The target is a bacterial DUF4258 domain-containing protein.

Target sequence: MDEYEFKIHSFDLLEERKIPKEWIFNTLNLPDKIEYNDDNTVHYIKTILEFGNRYLRVVVNPATKPKKIITFFFDRRIKEI

Starting antibody Fv, numbered sequentially along each chain: VH: QVQLQQSGAELMKPGASVKISCKATGYTLADSNIEWVKQRPGHGLEWIGEILPYYSLTHYNEKFKGKATFTADKSSNTAYMQLSSLTSEDSAVYYCARESMEDYGFYLYWGQGTSVTVSS VL: DIKMTQSPSSMYASLGERVTITCKASQDVKNELNWFQQKPGKSPKTLIYRADKLLDGVPSRFSGSGSGQDYSLTISSLEYEDMGIYYCLQYDHSQDTFGSGTKLEIK

Computed backbone of the complex, before any changes:
């Protein structure tokens, strides 16, 4: 069981981008794809059916407890999962 | 107030490399993409690619893979594009542009441009 | 890649005239489309983002409309300072693509 906490900037992003926290946590808990980056971040990717099947990417620093949600965005560069 | 300040004009010889800077003020790099755009006289605007500076996540237009390389320095709030193996076709004005977090808009703010001229 | 077709490629118009420039995408771009103005020797200046949203500081005579594949930029009453080249851009797909531009001149 993983615990997650928003980094201060990523909390502000929720309101600015009007992204439901539900979509963030659905992506973290039931990702369609997980990528492990060379910078030691973990990227969780999920298709969001409620938003035109766009791909939500959630970026996490796993090195702390709780793990930090660094940022999230709809990644238009993904061709397919 | 958000501003993008680019480095000055460059006169280059064929085969050399050049590095163009794009310094952001008024926001942190953690929150936005920087887009790079090429404009040759009479050829309109071409997307080169993007970097998300905080994560060094990059996407390149296939035409520019091997030509352009993006980096960022978070401490100076500056993004960079390096162009390698310069030819006359690389003579152009190069722009950086960024998204706004407000309304999730792209290309709202543009740098002033950097002219690169590759002599024979 | 999404092809962006701008029309017309160039035009002449009179001061005070209503001007419309169009941009057609080869696929639905879901209103993820900007309009830019570029004057000689200057960087592009964003006028409209997300198809119909006027950027702060842009004169209200500029407006954007459209959906799906078909988008328009309208200048309600042309002013001398509006001369320049106008571009559309889509950013909905994996590659961002610009229209070829519309040169607007005052006759």

All structures and effects on binding described here were computed, and none has been tested by experiment.

## Round 1: F106Q

Under heavy-chain F106Q, the predicted affinity stayed about level. The mutation traded an aromatic ring in CDR-H3 for a polar amide. Neither version settled into a reliable pose on the target, so there were no contacts to compare, and the starting design remained the baseline.

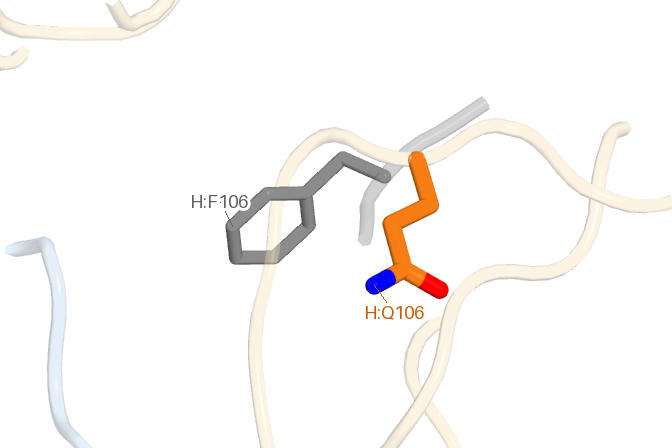
Heavy-chain F106Q with the old binder overlaid on the new pose, old side chain gray and new one orange; target residues, blue in these close-ups, are too distant to appear. Here and below, any dashes link polar atoms that lie close in one sampled model; the text goes by what most predictions agree on, which may be fewer bonds.

## Round 2: D31W + D96P

With heavy-chain D31W + light-chain D96P in place, the binder was predicted to underperform the baseline. CDR-H1 and CDR-L3 each lost a negative charge, gaining a bulky ring and a rigid proline, respectively. The pose remained uncertain, and neither mutation could be singled out.

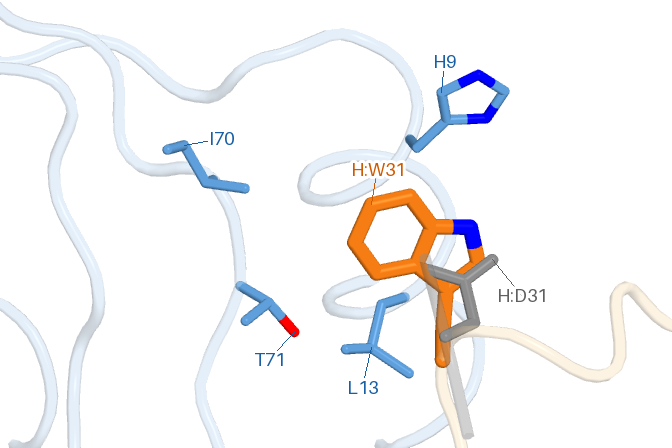
Heavy-chain D31W with target His9, Leu13, Ile70 and Thr71.

## Round 3: Y54L

Heavy-chain Y54L was computed to be roughly neutral for binding. Leucine kept this CDR-H2 position hydrophobic while removing the ring and hydroxyl. Without a dependable pose, the tie said little about what the position needed, and Tyr54 stayed.

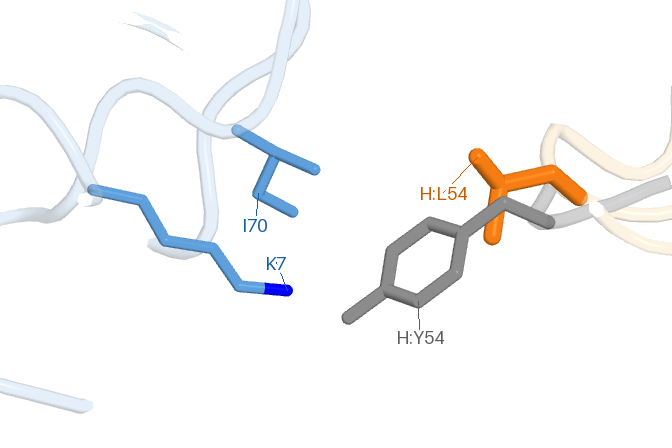
Heavy-chain Y54L with target Lys7 and Ile70.

## Round 4: D31F + H93D

Under heavy-chain D31F + light-chain H93D, the modeled affinity fell. An aromatic again replaced the CDR-H1 aspartate, while CDR-L3 gained an acid. Both losing pairs so far had removed heavy-chain Asp31, a hint that it was useful, though no trustworthy contacts backed this up.

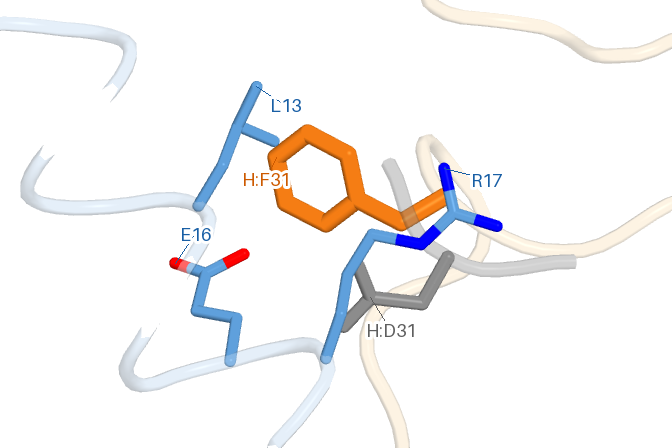
Heavy-chain D31F near target Leu13, Glu16 and Arg17, with the old binder overlaid on the new pose.

## Round 5: E50P

With heavy-chain E50P, the binder was expected to trail the baseline. Proline at the start of CDR-H2 removed both a negative charge and a backbone hydrogen-bond donor. Either loss could have mattered, but the pose was still unresolved.

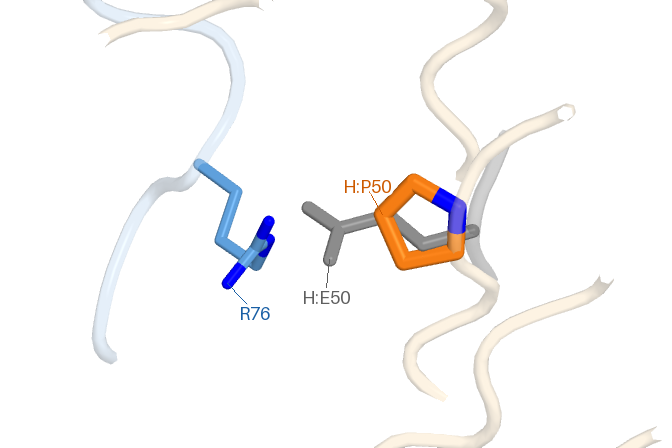
Heavy-chain E50P near target Arg76, with the old binder overlaid on the new pose.

## Round 6: S94T + D96Q

Light-chain S94T + D96Q was predicted to destabilize binding. The pair added a methyl group and removed a charge in CDR-L3. No reliable pose explained the result, although light-chain Asp96 had now been replaced in two unsuccessful pairs.

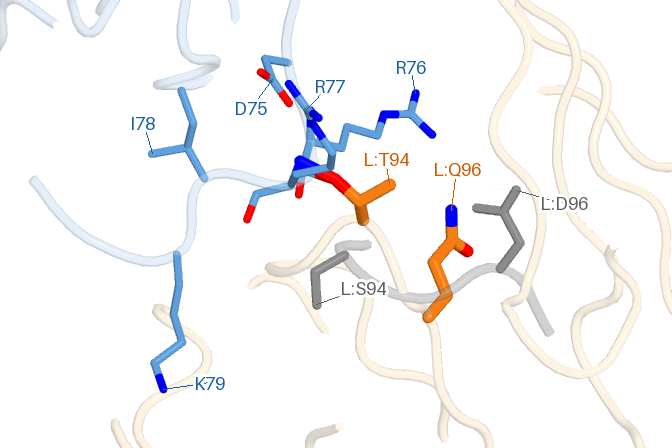
Light-chain S94T + D96Q beside target Asp75 through Lys79.

## Round 7: Y55L + F106S

Under heavy-chain Y55L + F106S, the computed affinity hardly moved. Aromatics in CDR-H2 and CDR-H3 gave way to smaller side chains, and the binder still had no clear placement. The starting design remained the baseline.

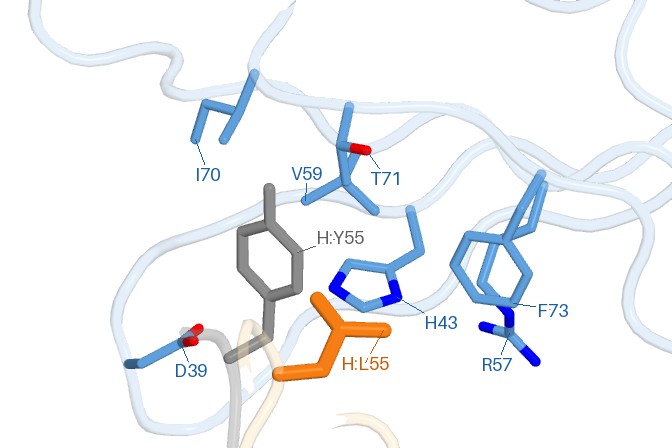
Heavy-chain Y55L with target residues including Asp39, His43, Val59 and Phe73.

## Round 8: F106I + S94T

With heavy-chain F106I + light-chain S94T, the binder was predicted to outperform the baseline, and a credible pose emerged. Light-chain Thr94 made a backbone hydrogen bond with target Arg77 and rested against Lys79 in the same target loop. Heavy-chain Ile106 had no consistent target contact, so any contribution was probably indirect.

Threonine's extra methyl may have helped it fit, but S94T had also belonged to the losing pair in round 6, and neither mutation was tested alone. Both entered the baseline.

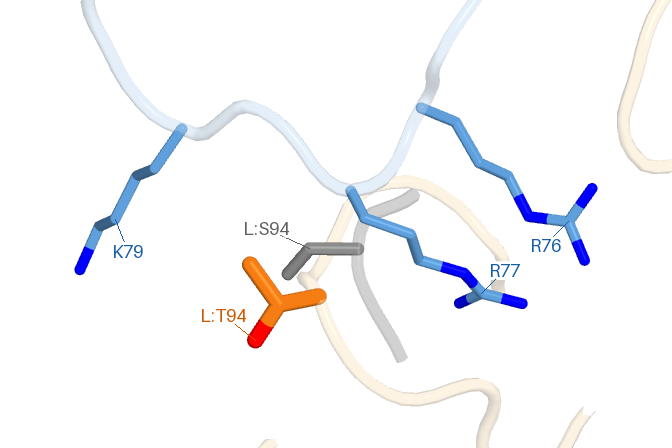
Light-chain S94T with target Arg76, Arg77 and Lys79.

## Round 9: S56G

Heavy-chain S56G was strongly stabilizing for predicted binding. Neither serine nor glycine held a steady contact with the target, but the interface shifted around them. Heavy-chain Tyr55 traded its packing on target Thr41 for Thr71. New backbone hydrogen bonds joined heavy-chain Met101 to target Arg17, and light-chain His93 to target Arg77.

Glycine allows backbone angles that other residues resist, so it may have let CDR-H2 settle more comfortably. The mutation was carried forward.

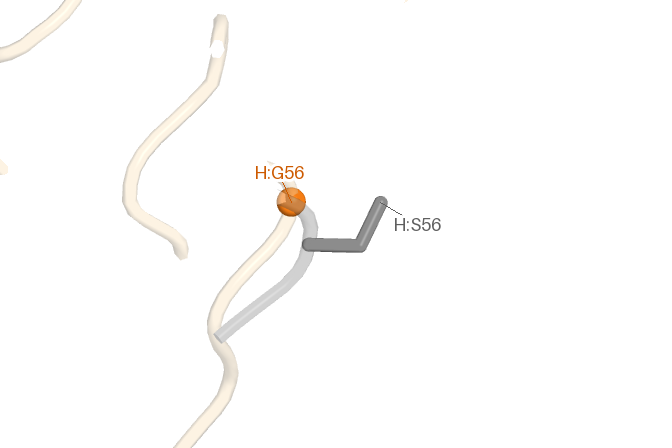
Heavy-chain S56G, with no target residue near enough to draw.

## Round 10: Y54L + D103G

Under heavy-chain Y54L + D103G, the predicted affinity dropped sharply, and the pose became unreliable again. In the baseline, Tyr54 had packed against target His9 and Ile70, while Asp103 in CDR-H3 formed a salt bridge with target Arg54. The pair removed an aromatic contact and a charge partner together, so their separate costs were unclear.

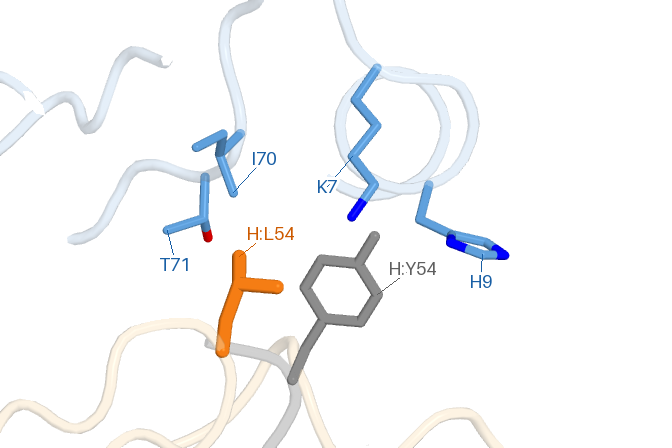
Heavy-chain Y54L with target Lys7, His9, Ile70 and Thr71.

## Round 11: Y54L

With heavy-chain Y54L alone, the binder fell far behind the baseline in the predictions. Tyrosine had spanned His9 on a target helix and Ile70 on a strand, whereas leucine kept no lasting contact. The ring's reach and flat face seemed to matter. The same mutation had looked harmless in round 3, probably because there was no settled interface to disturb.

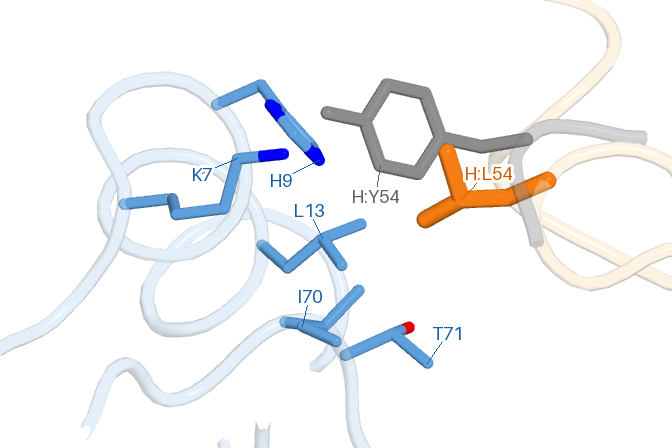
Heavy-chain Y54L with target Lys7, His9, Leu13, Ile70 and Thr71.

## Round 12: L52F

Heavy-chain L52F was computed to destabilize binding severely. Both side chains packed against target Phe73 from CDR-H2, but other contacts suffered. Heavy-chain Asp31 lost its hydrogen bond to target Thr71 and ended up near the like-charged target Glu16. Target Arg77 lost its salt bridge with heavy-chain Glu50 and its packing with heavy-chain Trp47.

The larger ring apparently displaced the binder, and extra packing by heavy-chain Tyr54 and Tyr55 did not compensate.

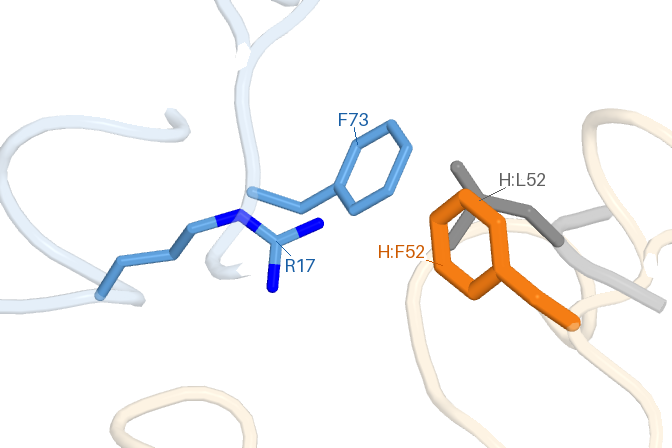
Heavy-chain L52F with target Arg17 and Phe73.

## Round 13: S32Y + L52F

Under heavy-chain S32Y + L52F, the modeled affinity fell steeply. Ser32 in CDR-H1 had only grazed target Arg17, while Tyr32 hydrogen-bonded to target Glu16, and Phe52 still met target Phe73. However, heavy-chain Asp31 switched its hydrogen bond from target Thr71 to His9. Heavy-chain Tyr54 came off target His9, and Tyr55 lost its bond to target Asp39.

The new contacts did not rescue L52F, and the effect of S32Y alone remained unknown.

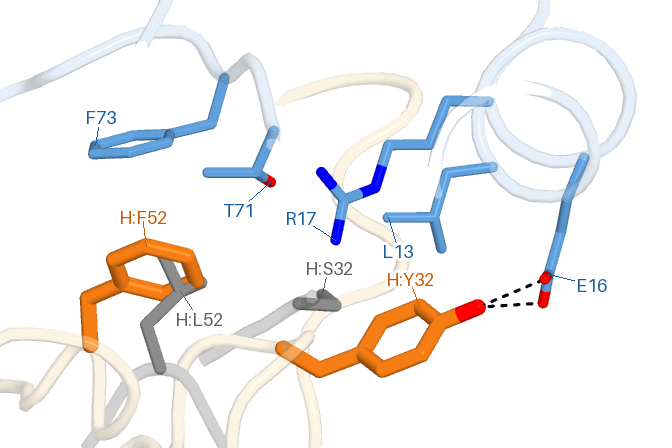
Heavy-chain S32Y + L52F with target Leu13, Glu16, Arg17, Thr71 and Phe73.

## Round 14: Y91L

With light-chain Y91L, the binder was predicted to underperform the baseline by a wide margin. Tyr91 in CDR-L3 had packed against target Arg76, which leucine only brushed. The backbone hydrogen bonds gained in round 9 also disappeared. An aromatic face suits arginine's flat, positively charged end, and leucine was probably a poor substitute.

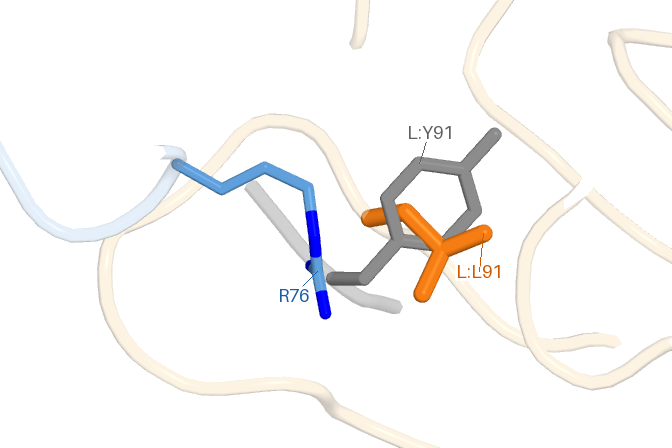
Light-chain Y91L with target Arg76.

## Round 15: D103S

Heavy-chain D103S was heavily destabilizing for modeled binding. Serine is polar, but it is shorter and uncharged, and cannot replace aspartate's salt bridge with target Arg54. The binder lost its well-defined pose, as it had in round 10, which suggested that this charge pair anchored CDR-H3.

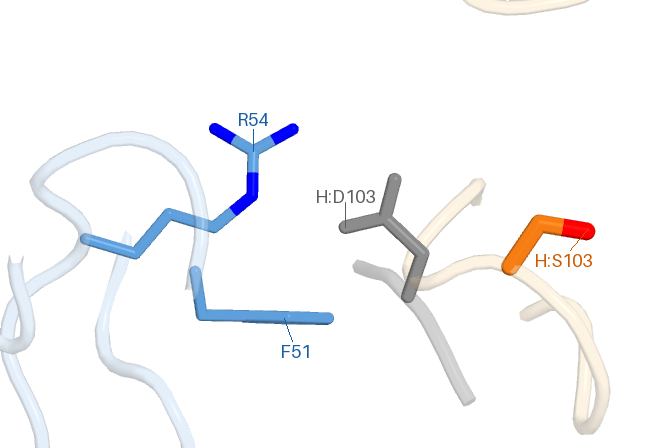
Heavy-chain D103S overlaid on the earlier design's pose, with target Phe51 and Arg54.

## Round 16: Y55A + M101L

Under heavy-chain Y55A + M101L, the predicted affinity rose. Tyr55 had hydrogen-bonded to target Asp39, Thr41 and His43 and packed against His43, Val59 and Thr71. Alanine gave all that up and sat against target Phe73. Its heavy-chain neighbors adjusted: Tyr54 reached target Thr71, Gly56 made a backbone hydrogen bond with target Asn37, and Leu57 moved from target Phe73 to His43.

In CDR-H3, Leu101 kept methionine's packing on target Glu16 and Arg17 and added Leu13, though the backbone bond to Arg17 went. So did the one between light-chain His93 and target Arg77. A closer-fitting CDR-H2, better hydrophobic contact with the helix, or both could explain the gain. The pair became the baseline.

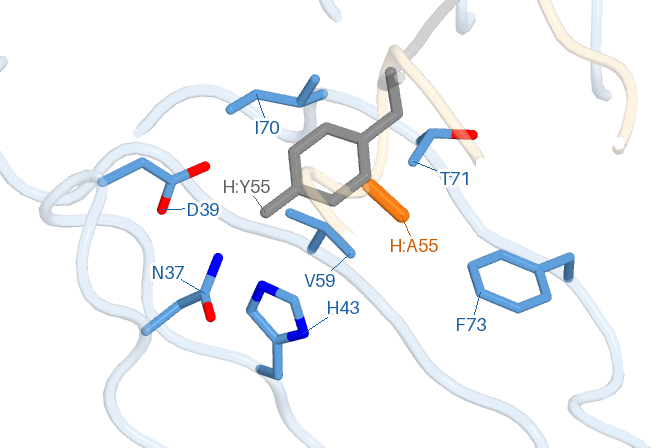
Heavy-chain Y55A with target residues including Asn37, Asp39, His43 and Phe73.

## Round 17: Y54F + A55S

With heavy-chain Y54F + A55S, the binder was expected to do worse than the baseline. Phe54 kept tyrosine's packing on target His9, Ile70 and Thr71. Ser55 stayed against target Phe73 and added a backbone hydrogen bond with His43. Light-chain His93 regained its bond to target Arg77, but heavy-chain Gly56 lost its bond to target Asn37. These small exchanges did not clearly explain the decline, and neither mutation was kept.

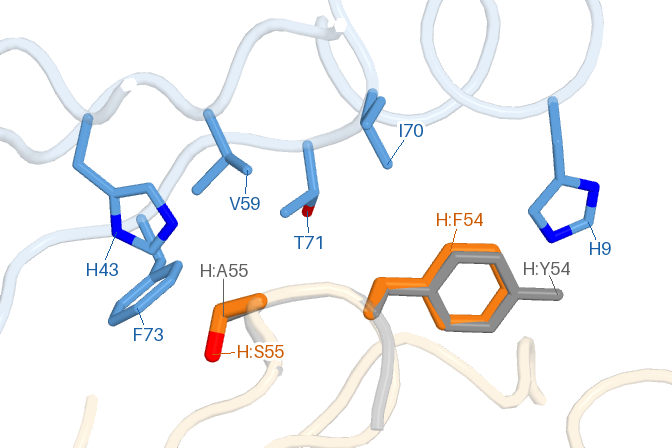
Heavy-chain Y54F + A55S with target His9, His43, Val59, Ile70, Thr71 and Phe73.

## Round 18: G105N + Y91L

Heavy-chain G105N + light-chain Y91L was predicted to weaken binding. In CDR-H3, Asn105 hydrogen-bonded to target Arg76, which glycine had only skimmed, and this time light-chain Leu91 preserved the packing on that arginine. Yet heavy-chain Glu50 lost its salt bridge with target Arg76, and heavy-chain Leu101 slipped off target Glu16 and Arg17. Those losses may have outweighed the new bond, though the blame could not be divided between the mutations.

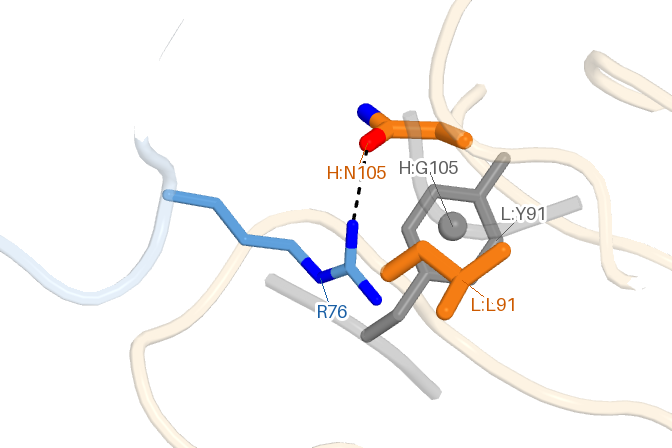
Heavy-chain G105N + light-chain Y91L with target Arg76.

## What this target wants

The best design came from round 16. It carried heavy-chain Y55A + S56G + M101L + F106I and light-chain S94T, had a confidently modeled interface, and was predicted to bind far better than the start.

Final sequence: VH: QVQLQQSGAELMKPGASVKISCKATGYTLADSNIEWVKQRPGHGLEWIGEILPYAGLTHYNEKFKGKATFTADKSSNTAYMQLSSLTSEDSAVYYCARESLEDYGIYLYWGQGTSVTVSS VL: DIKMTQSPSSMYASLGERVTITCKASQDVKNELNWFQQKPGKSPKTLIYRADKLLDGVPSRFSGSGSGQDYSLTISSLEYEDMGIYYCLQYDHTQDTFGSGTKLEIK

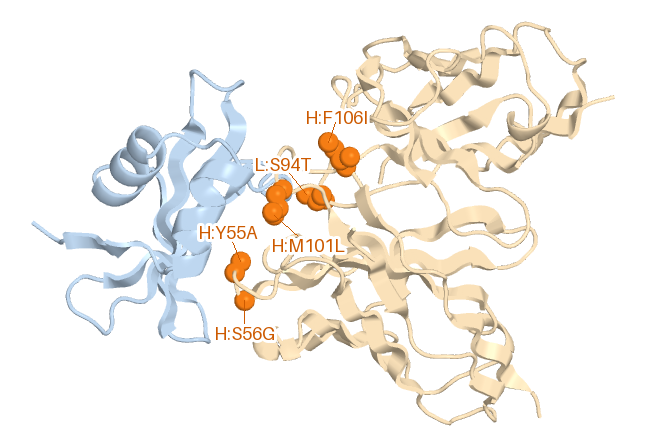
The final complex, with the target pale blue, the binder pale orange and the side chains that differ from the start as orange spheres.

The predictions favor acids facing the target's arginines. Heavy-chain Glu35 and Glu50 and light-chain Asp96 formed salt bridges with target Arg76 and Arg77, and heavy-chain Glu99 also paired with Arg76. Target Arg54 met heavy-chain Asp103 and light-chain Glu32, with Asp103 the best supported by mutation. Aromatics completed these sites: light-chain Tyr91 and heavy-chain Tyr104 lay against target Arg76, and heavy-chain Trp47 against Arg77. Light-chain Thr94 added contact with the same loop.

Across the target's helix and strands, the models favor a closely fitted heavy chain. That means tyrosine at 54, leucine at 52 against target Phe73, and glycine at 56. Alanine at 55 and leucine at 101 were favored as a pair, and Asp31 supplied hydrogen bonds to target His9 and Thr71.

The predictions argue against neutralizing heavy-chain Asp103, enlarging heavy-chain Leu52 to phenylalanine, or replacing heavy-chain Tyr54 or light-chain Tyr91 with leucine. They also caution against judging a mutation by its own new hydrogen bonds, since several variants gained one while losing contacts elsewhere and were predicted to bind less well.